Designing a minibinder against a Sphingobacteriaceae UDP binding domain-containing protein

Target, a UDP binding domain-containing protein from Sphingobacteriaceae: MIRKDHKIKDSRTLIMGITFKENCPDIRNTRVVDIYQELVQFGLTVDIYDPWADSKEVKQGYGLDILNQVDDNVVYDAIVVAVAHNEFLDFNYQQVKRNNGVIFDTKACLDRTLVDGRL

Starting minibinder: SALEEVEEILARFKKALKKHPNIDETTRTIYEVLVALAEARAERLVSSGGSAEEAEEELKKLLKMLERAFRRFERILRNQ

This is the structural model for those sequences.
């Protein structure tokens, strides 16, 4: 059964990481903004989570709002690991990923048993 | 059908991604993610057991998005 419209909206894309490098707060010259903008331009709802990035700095520098923590009540159809922060290695992906959702690991930093989707 | 058209354009995406192994990593990530999301969405629409008419409508919306995305991808490849 297809869920109501707001539940479909709650099933979104999560980009994990926006810093330039892993385990670093530096957001200068990040290419993750390009990924975000293109996915949004195609009509996807996209959240960004990065525990290292300063949300004020991201807002001022790129005009983007980021999450300081992932809301357990939001279910994602896709999770894109864009930066290999140590916090992401042990993150509970199954808590926030829809059962048939996908994890795309751009940095090849996750155990293969955690990655559900491939290209 | 809309499903067949979605499958065809996804195959074209995958072929183009394979044909250009040296594309910019950011560009590759964007379009690999789009392909994965589109495949998952199409599979869910077909297997959900919902209205056939609603599934066809959603597949047509997905197709339109994929067509726009593929045209943009081709432009990016030409400008490299």
């Amino acid at each position: 059964m297809i869920r109501k419209d707001h539940k479909i909206k709650d099933s979104r894309t999560l980009i994990m990481g926006i810093t330039f490098k892993e385990n670093c707060p530096d957001i200068r010259n990040t290419r993750v903004v390009d990924i975000y903008q293109e996915l949004v331009q195609f009509g996807l709802t996209v959240d960004i989570y990065d525990p290292w990035a300063d949300s004020k700095e991201v807002k001022q520098g790129y005009g983007l709002d980021i999450l300081n923590q992932v809301d357990d009540n939001v279910v994602y159809d896709a999770i894109v690991v864009a930066v290999a922060h140590n916090e992401f290695l042990d993150f509970n992906y199954q808590q926030v990923k829809r059962n048939n959702g996908v994890i795309f690991d751009t940095k090849a930093c996750l155990d293969r048993t955690l990655v559900d989707g491939r290209l | 059908s809309a499903l067949e058209e979605v499958e065809e354009i996804l195959a074209r995406f995958k072929k183009a991604l394979k044909k250009h192994p040296n594309i910019d990593e950011t560009t590759r990530t964007i379009y690999e993610v789009l392909v994965a999301l589109a495949e998952a969405r199409a599979e869910r629409l077909v297997s959900s057991g919902g209205s056939a008419e609603e599934a066809e409508e959603e597949l047509k919306k997905l197709l339109k998005m994929l067509e726009r995305a593929f045209r943009r991808f081709e432009r990016i490849l030409r400008n490299q």

All structures and binding effects here were predicted by computation, not measured.

1. The E54→K candidate's predicted affinity stayed about level with that of its parent, the starting design. Neither side chain at this site in binder helix 3 made steady contact with the target, which probably explained why reversing the charge mattered so little. The change was not kept.

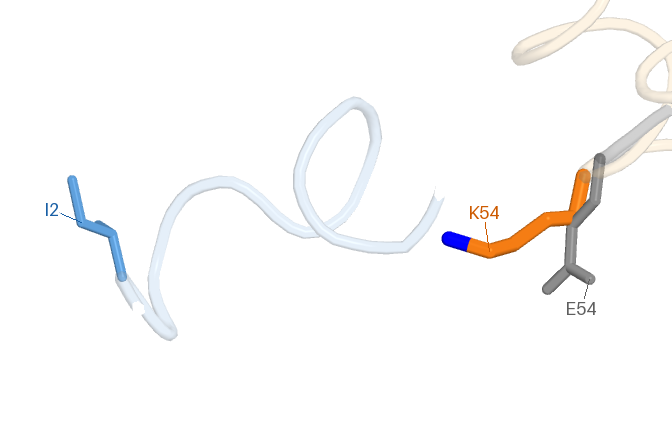
E54→K near target I2, with the old side chain in gray, the new one in orange and the target residue in blue. In every panel, a dashed line is a polar contact in that particular model; the text follows the consensus of the predictions, so the two can differ.

2. Once Y31→G was made, the binder was expected to grip the target more loosely than the parent did. In binder helix 2, the tyrosine had hydrogen-bonded to target E38 and rested against target F42. Glycine did neither, and its flexibility may also have weakened the helix. Tyrosine stayed.

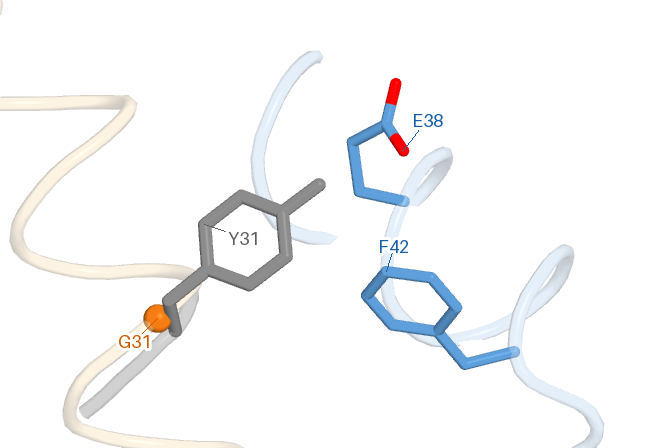
Y31→G with target E38 and F42.

3. The computed binding call for V33→Q was a loss. This helix 2 valine had nestled among target L39, V80 and F104, whereas glutamine kept only V80. The binder shifted, bringing its R41 against target H6, K7 and I8 but giving up packing elsewhere. A polar amide probably suited the hydrophobic patch poorly, and valine was retained.

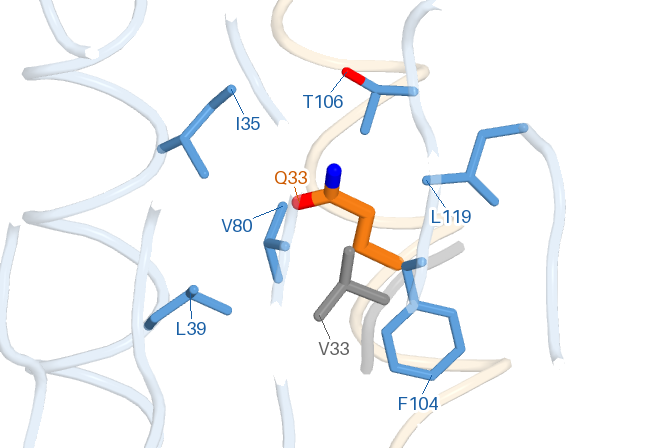
V33→Q with target I35, L39, V80, F104, T106 and L119.

4. Following L34→A, the candidate was predicted to bind less tightly than the parent. From helix 2, leucine had reached both target L39 and F42, but alanine reached only F42. Binder T26 and R72 also lost their respective contacts with target I35 and F42. A methyl group was apparently too short here, and leucine remained.

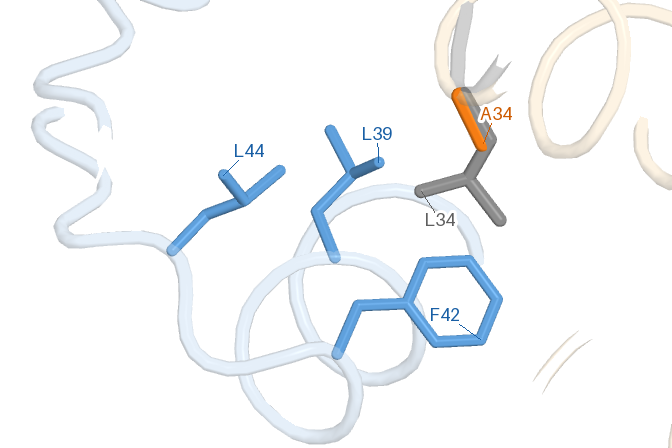
L34→A with target L39, F42 and L44.

5. The takeaway for A69→V was that modelled binding deteriorated, so the parent stood. Both residues touched target F42 from binder helix 3, and the contacts alone did not explain the loss. The bulkier, β-branched valine may have fitted the space or the helix less well.

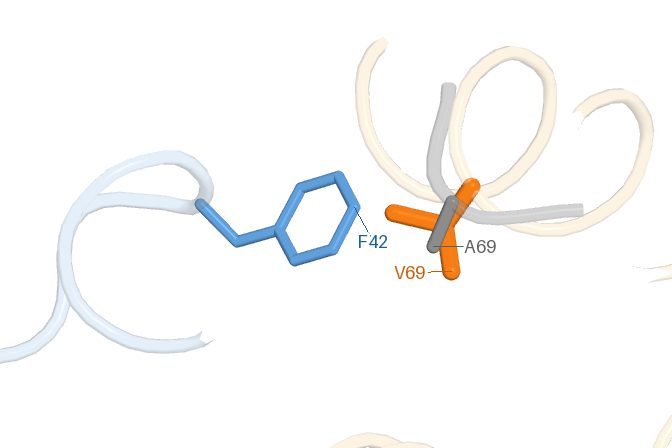
A69→V with target F42.

6. With S48→L installed, the candidate was predicted to be roughly the parent's equal as a binder. The serine, in a binder loop, had made no lasting target contact, while leucine leaned against target H6. That added contact brought no evident benefit, and the change was set aside.

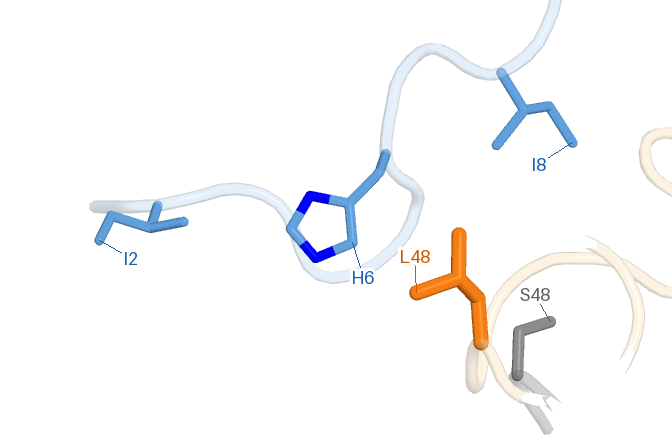
S48→L with target I2, H6 and I8.

7. The E39→G candidate's computed affinity remained close to the parent's. Neither residue at this helix 2 position engaged the target steadily, although binder R41 gained a contact with target I8. Glycine was probably tolerated here, unlike at binder position 31, because it removed no interface side chain. The parent was unchanged.

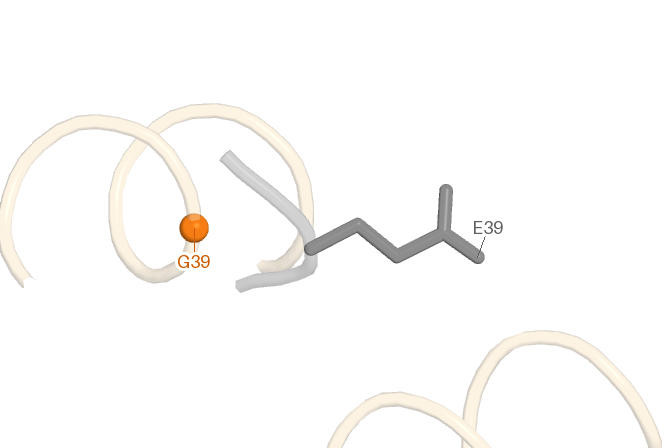
E39→G, with no target residue close enough to be drawn.

8. Once R72→Q was made, the binder was expected to hold the target about as tightly as the parent did. The helix 3 arginine had lain against target E38 and F42 and formed a salt bridge with E38. Glutamine offered only a hydrogen bond to E38, suggesting that the charge pair was dispensable. The change was not adopted.

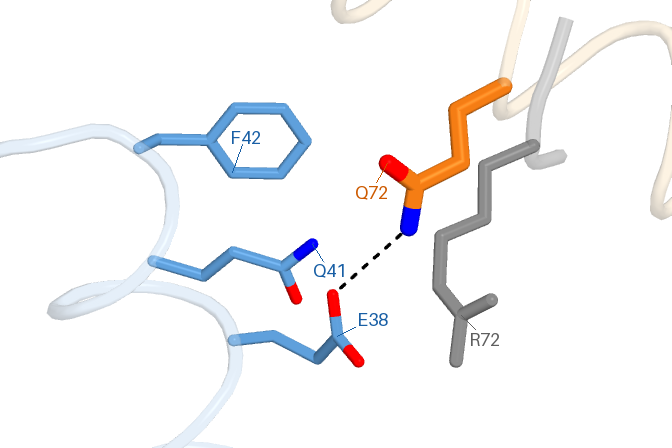
R72→Q with target E38, Q41 and F42.

9. For R72→E, the binding prediction was essentially no change. The arginine's packing and salt bridge gave way to a negative charge near target E38, which would ordinarily be repulsive. Together with the glutamine result, this suggested that binder position 72 contributed little, perhaps because water screened the charges. Arginine stayed.

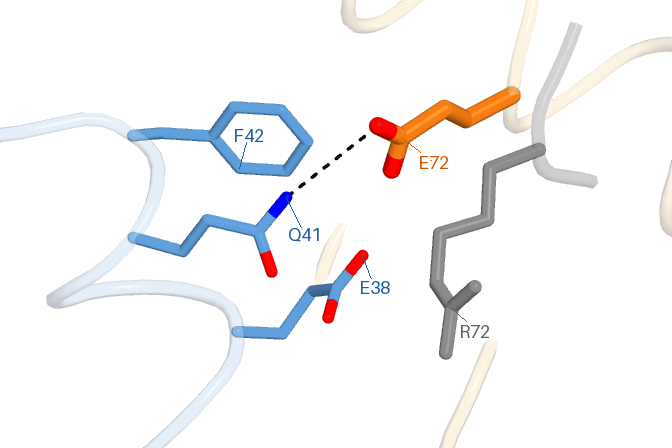
R72→E with target E38, Q41 and F42.

10. Following L34→N, the candidate was modelled as binding less tightly than the parent. Like alanine, asparagine kept target F42 but lost target L39. Binder L66 gained contact with F42 as binder Y31 and R72 lost it, and binder T29 parted from target I35. A short polar residue seemed unable to replace leucine's reach, and the change was dropped.

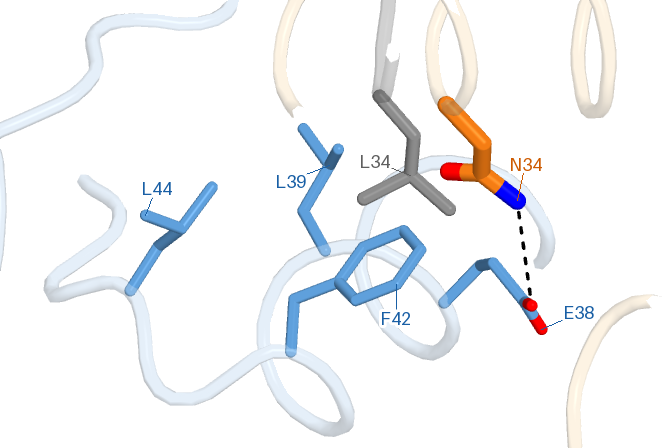
L34→N with target E38, L39, F42 and L44.

11. The takeaway for K61→V was that predicted binding improved. The helix 3 lysine had lacked a steady target partner, and valine only grazed target I8. The benefit may have been indirect: binder E58 now met target K7, and binder M65 met target I8 and G43, although binder T26, Y31 and L37 gave up some packing. This candidate became the parent.

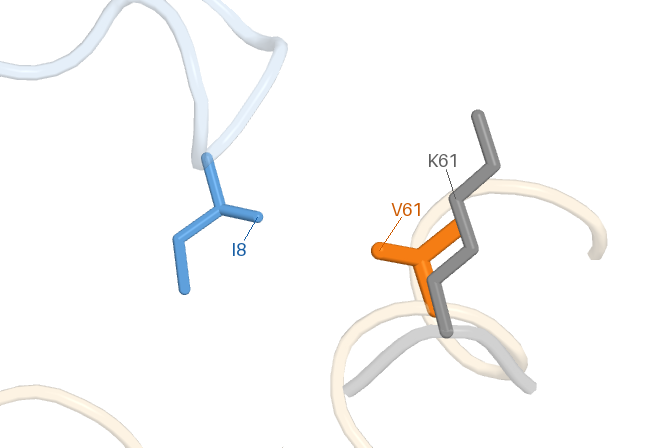
K61→V with target I8.

12. With A69→V installed in the new parent, the candidate was predicted to be a far inferior binder. Valine still touched target F42, but binder M65 lost target I8 and G43, and binder L66 lost F42. The extra bulk may have kept helix 3 from settling against the target. Alanine, preferred in both backgrounds, was retained.

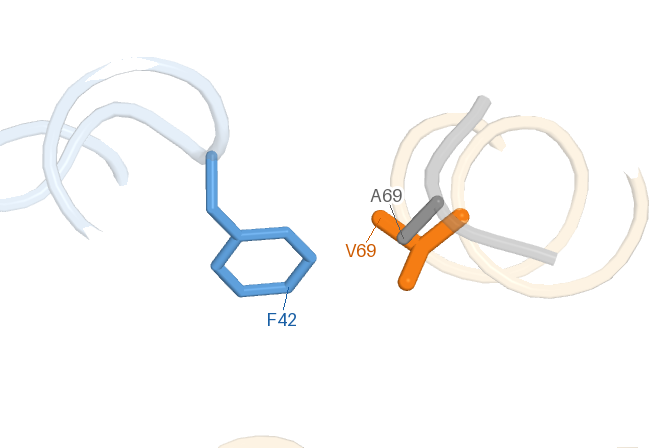
A69→V with target F42.

13. The L34→K candidate's expected affinity stayed about level with the parent's. Lysine lost target L39 but kept target F42, and it lay along target E38 and formed a salt bridge with it. Binder T29 lost target T106. Lysine's long hydrocarbon stem and charged tip probably compensated in a way that alanine and asparagine could not. The parent kept leucine.

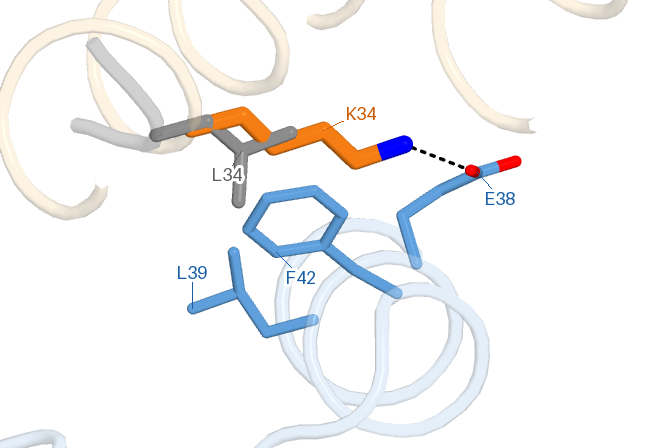
L34→K with target E38, L39 and F42.

14. Once I30→L was made, the binder was predicted to grip far more loosely than the parent did. Both isomers contacted target I35 and E38 from helix 2, but binder L34 lost its hold on target L39. Moving the side chain's branch point may have disturbed nearby packing, though the contacts only partly explained so large a loss. Isoleucine stayed.

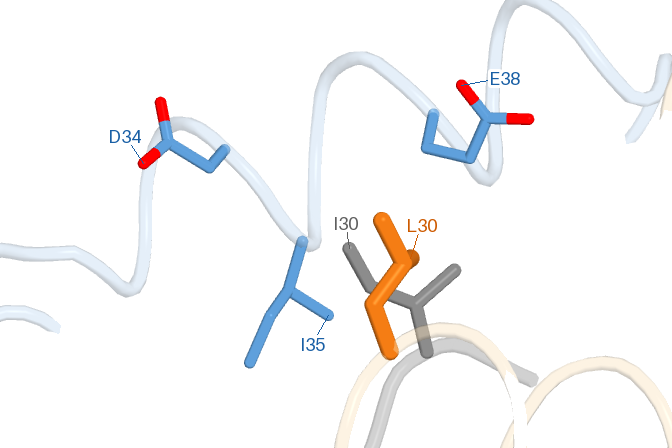
I30→L with target D34, I35 and E38.

15. The computed binding call for R41→E was no appreciable change. The helix 2 arginine had hydrogen-bonded to the backbone of target H6 and touched target H6, K7 and I8, of which glutamate kept only I8. The binder shifted, losing packing at target K7 and G43 while its T26, L37 and M65 reached target I35, L44 and H6, respectively. These exchanges may have cancelled out, and the parent stood.

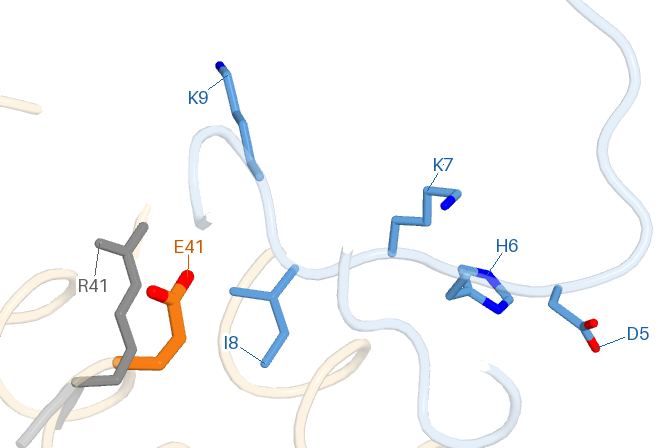
R41→E with target D5, H6, K7, I8 and K9.

16. Following I30→V, the candidate was expected to bind less tightly than the parent. Valine still met target I35 and E38. Binder T26, Y31 and L37 gained contacts, while M65, L66 and R72 in binder helix 3 lost some. Valine preserved isoleucine's branching and leucine its size, so the site seemed to need both. The change was discarded.

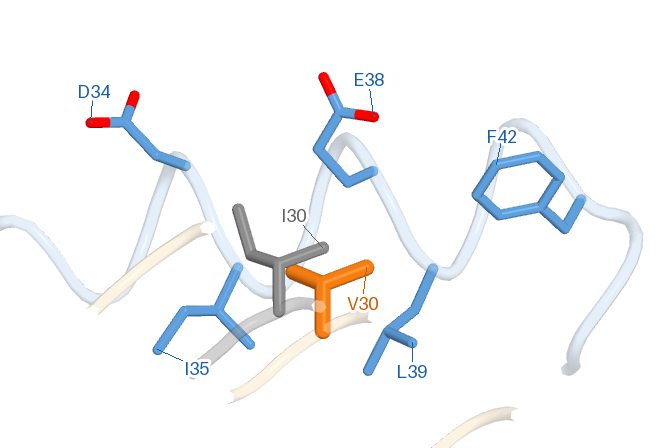
I30→V with target D34, I35, E38, L39 and F42.

17. The takeaway for A40→N was that modelled binding improved. The helix 2 alanine had only brushed target V102, whereas asparagine rested against it and hydrogen-bonded to the backbone of target N100. Binder T26 also gained a hydrogen bond to target R31, and binder L45 reached target H6. The amide probably helped by supplying a partner for an accessible backbone group, and the change was kept.

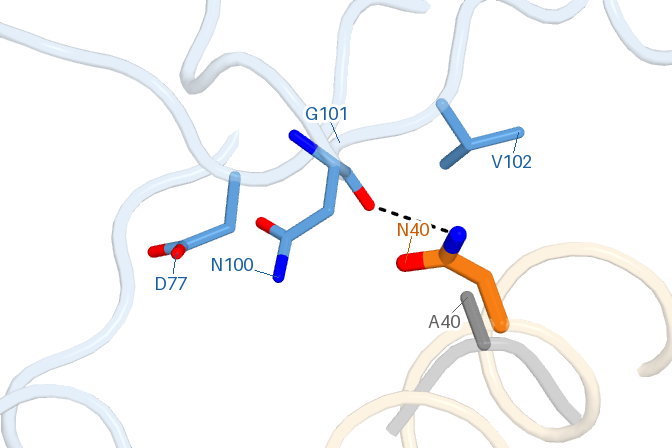
A40→N with target D77, N100, G101 and V102.

The best design carried K61→V and A40→N and was predicted to bind far better than the starting design: SALEEVEEILARFKKALKKHPNIDETTRTIYEVLVALAENRAERLVSSGGSAEEAEEELKVLLKMLERAFRRFERILRNQ

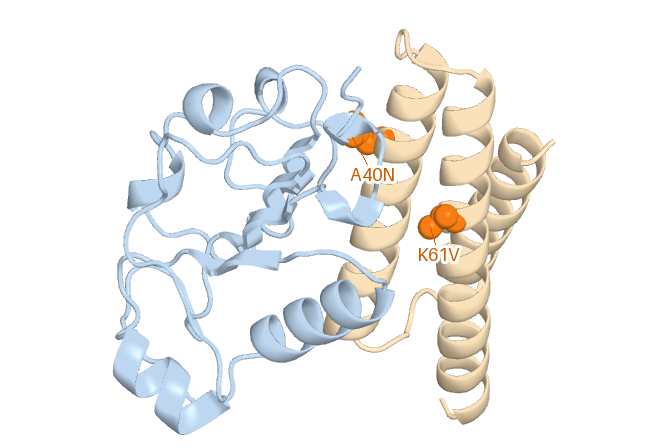
The final complex, with the target in pale blue, the binder in pale orange and the side chains changed by K61→V and A40→N as orange spheres.

Overall, the predictions favored a binder whose helix 2 presented closely fitted hydrophobic side chains: I30 against target I35 and E38, and V33 among target L39, V80 and F104. Binder position 34 appeared to need length, from either leucine or a lysine able to pair with target E38. Tyrosine was preferred to glycine at binder position 31, and asparagine at 40 added a hydrogen bond to the target backbone. On binder helix 3, the predictions favored a small alanine at 69 against target F42, and valine over lysine at 61, near target I8.

The binder changes they disfavored were glycine at 31, polar glutamine at 33, short side chains at 34, leucine or valine at 30, and the bulkier valine at 69. Changes tried at binder positions 39, 41, 48, 54 and 72, including charge reversals, made little difference. Predicted binding thus seemed to depend more on the shape of the hydrophobic core of the interface than on the charges around it.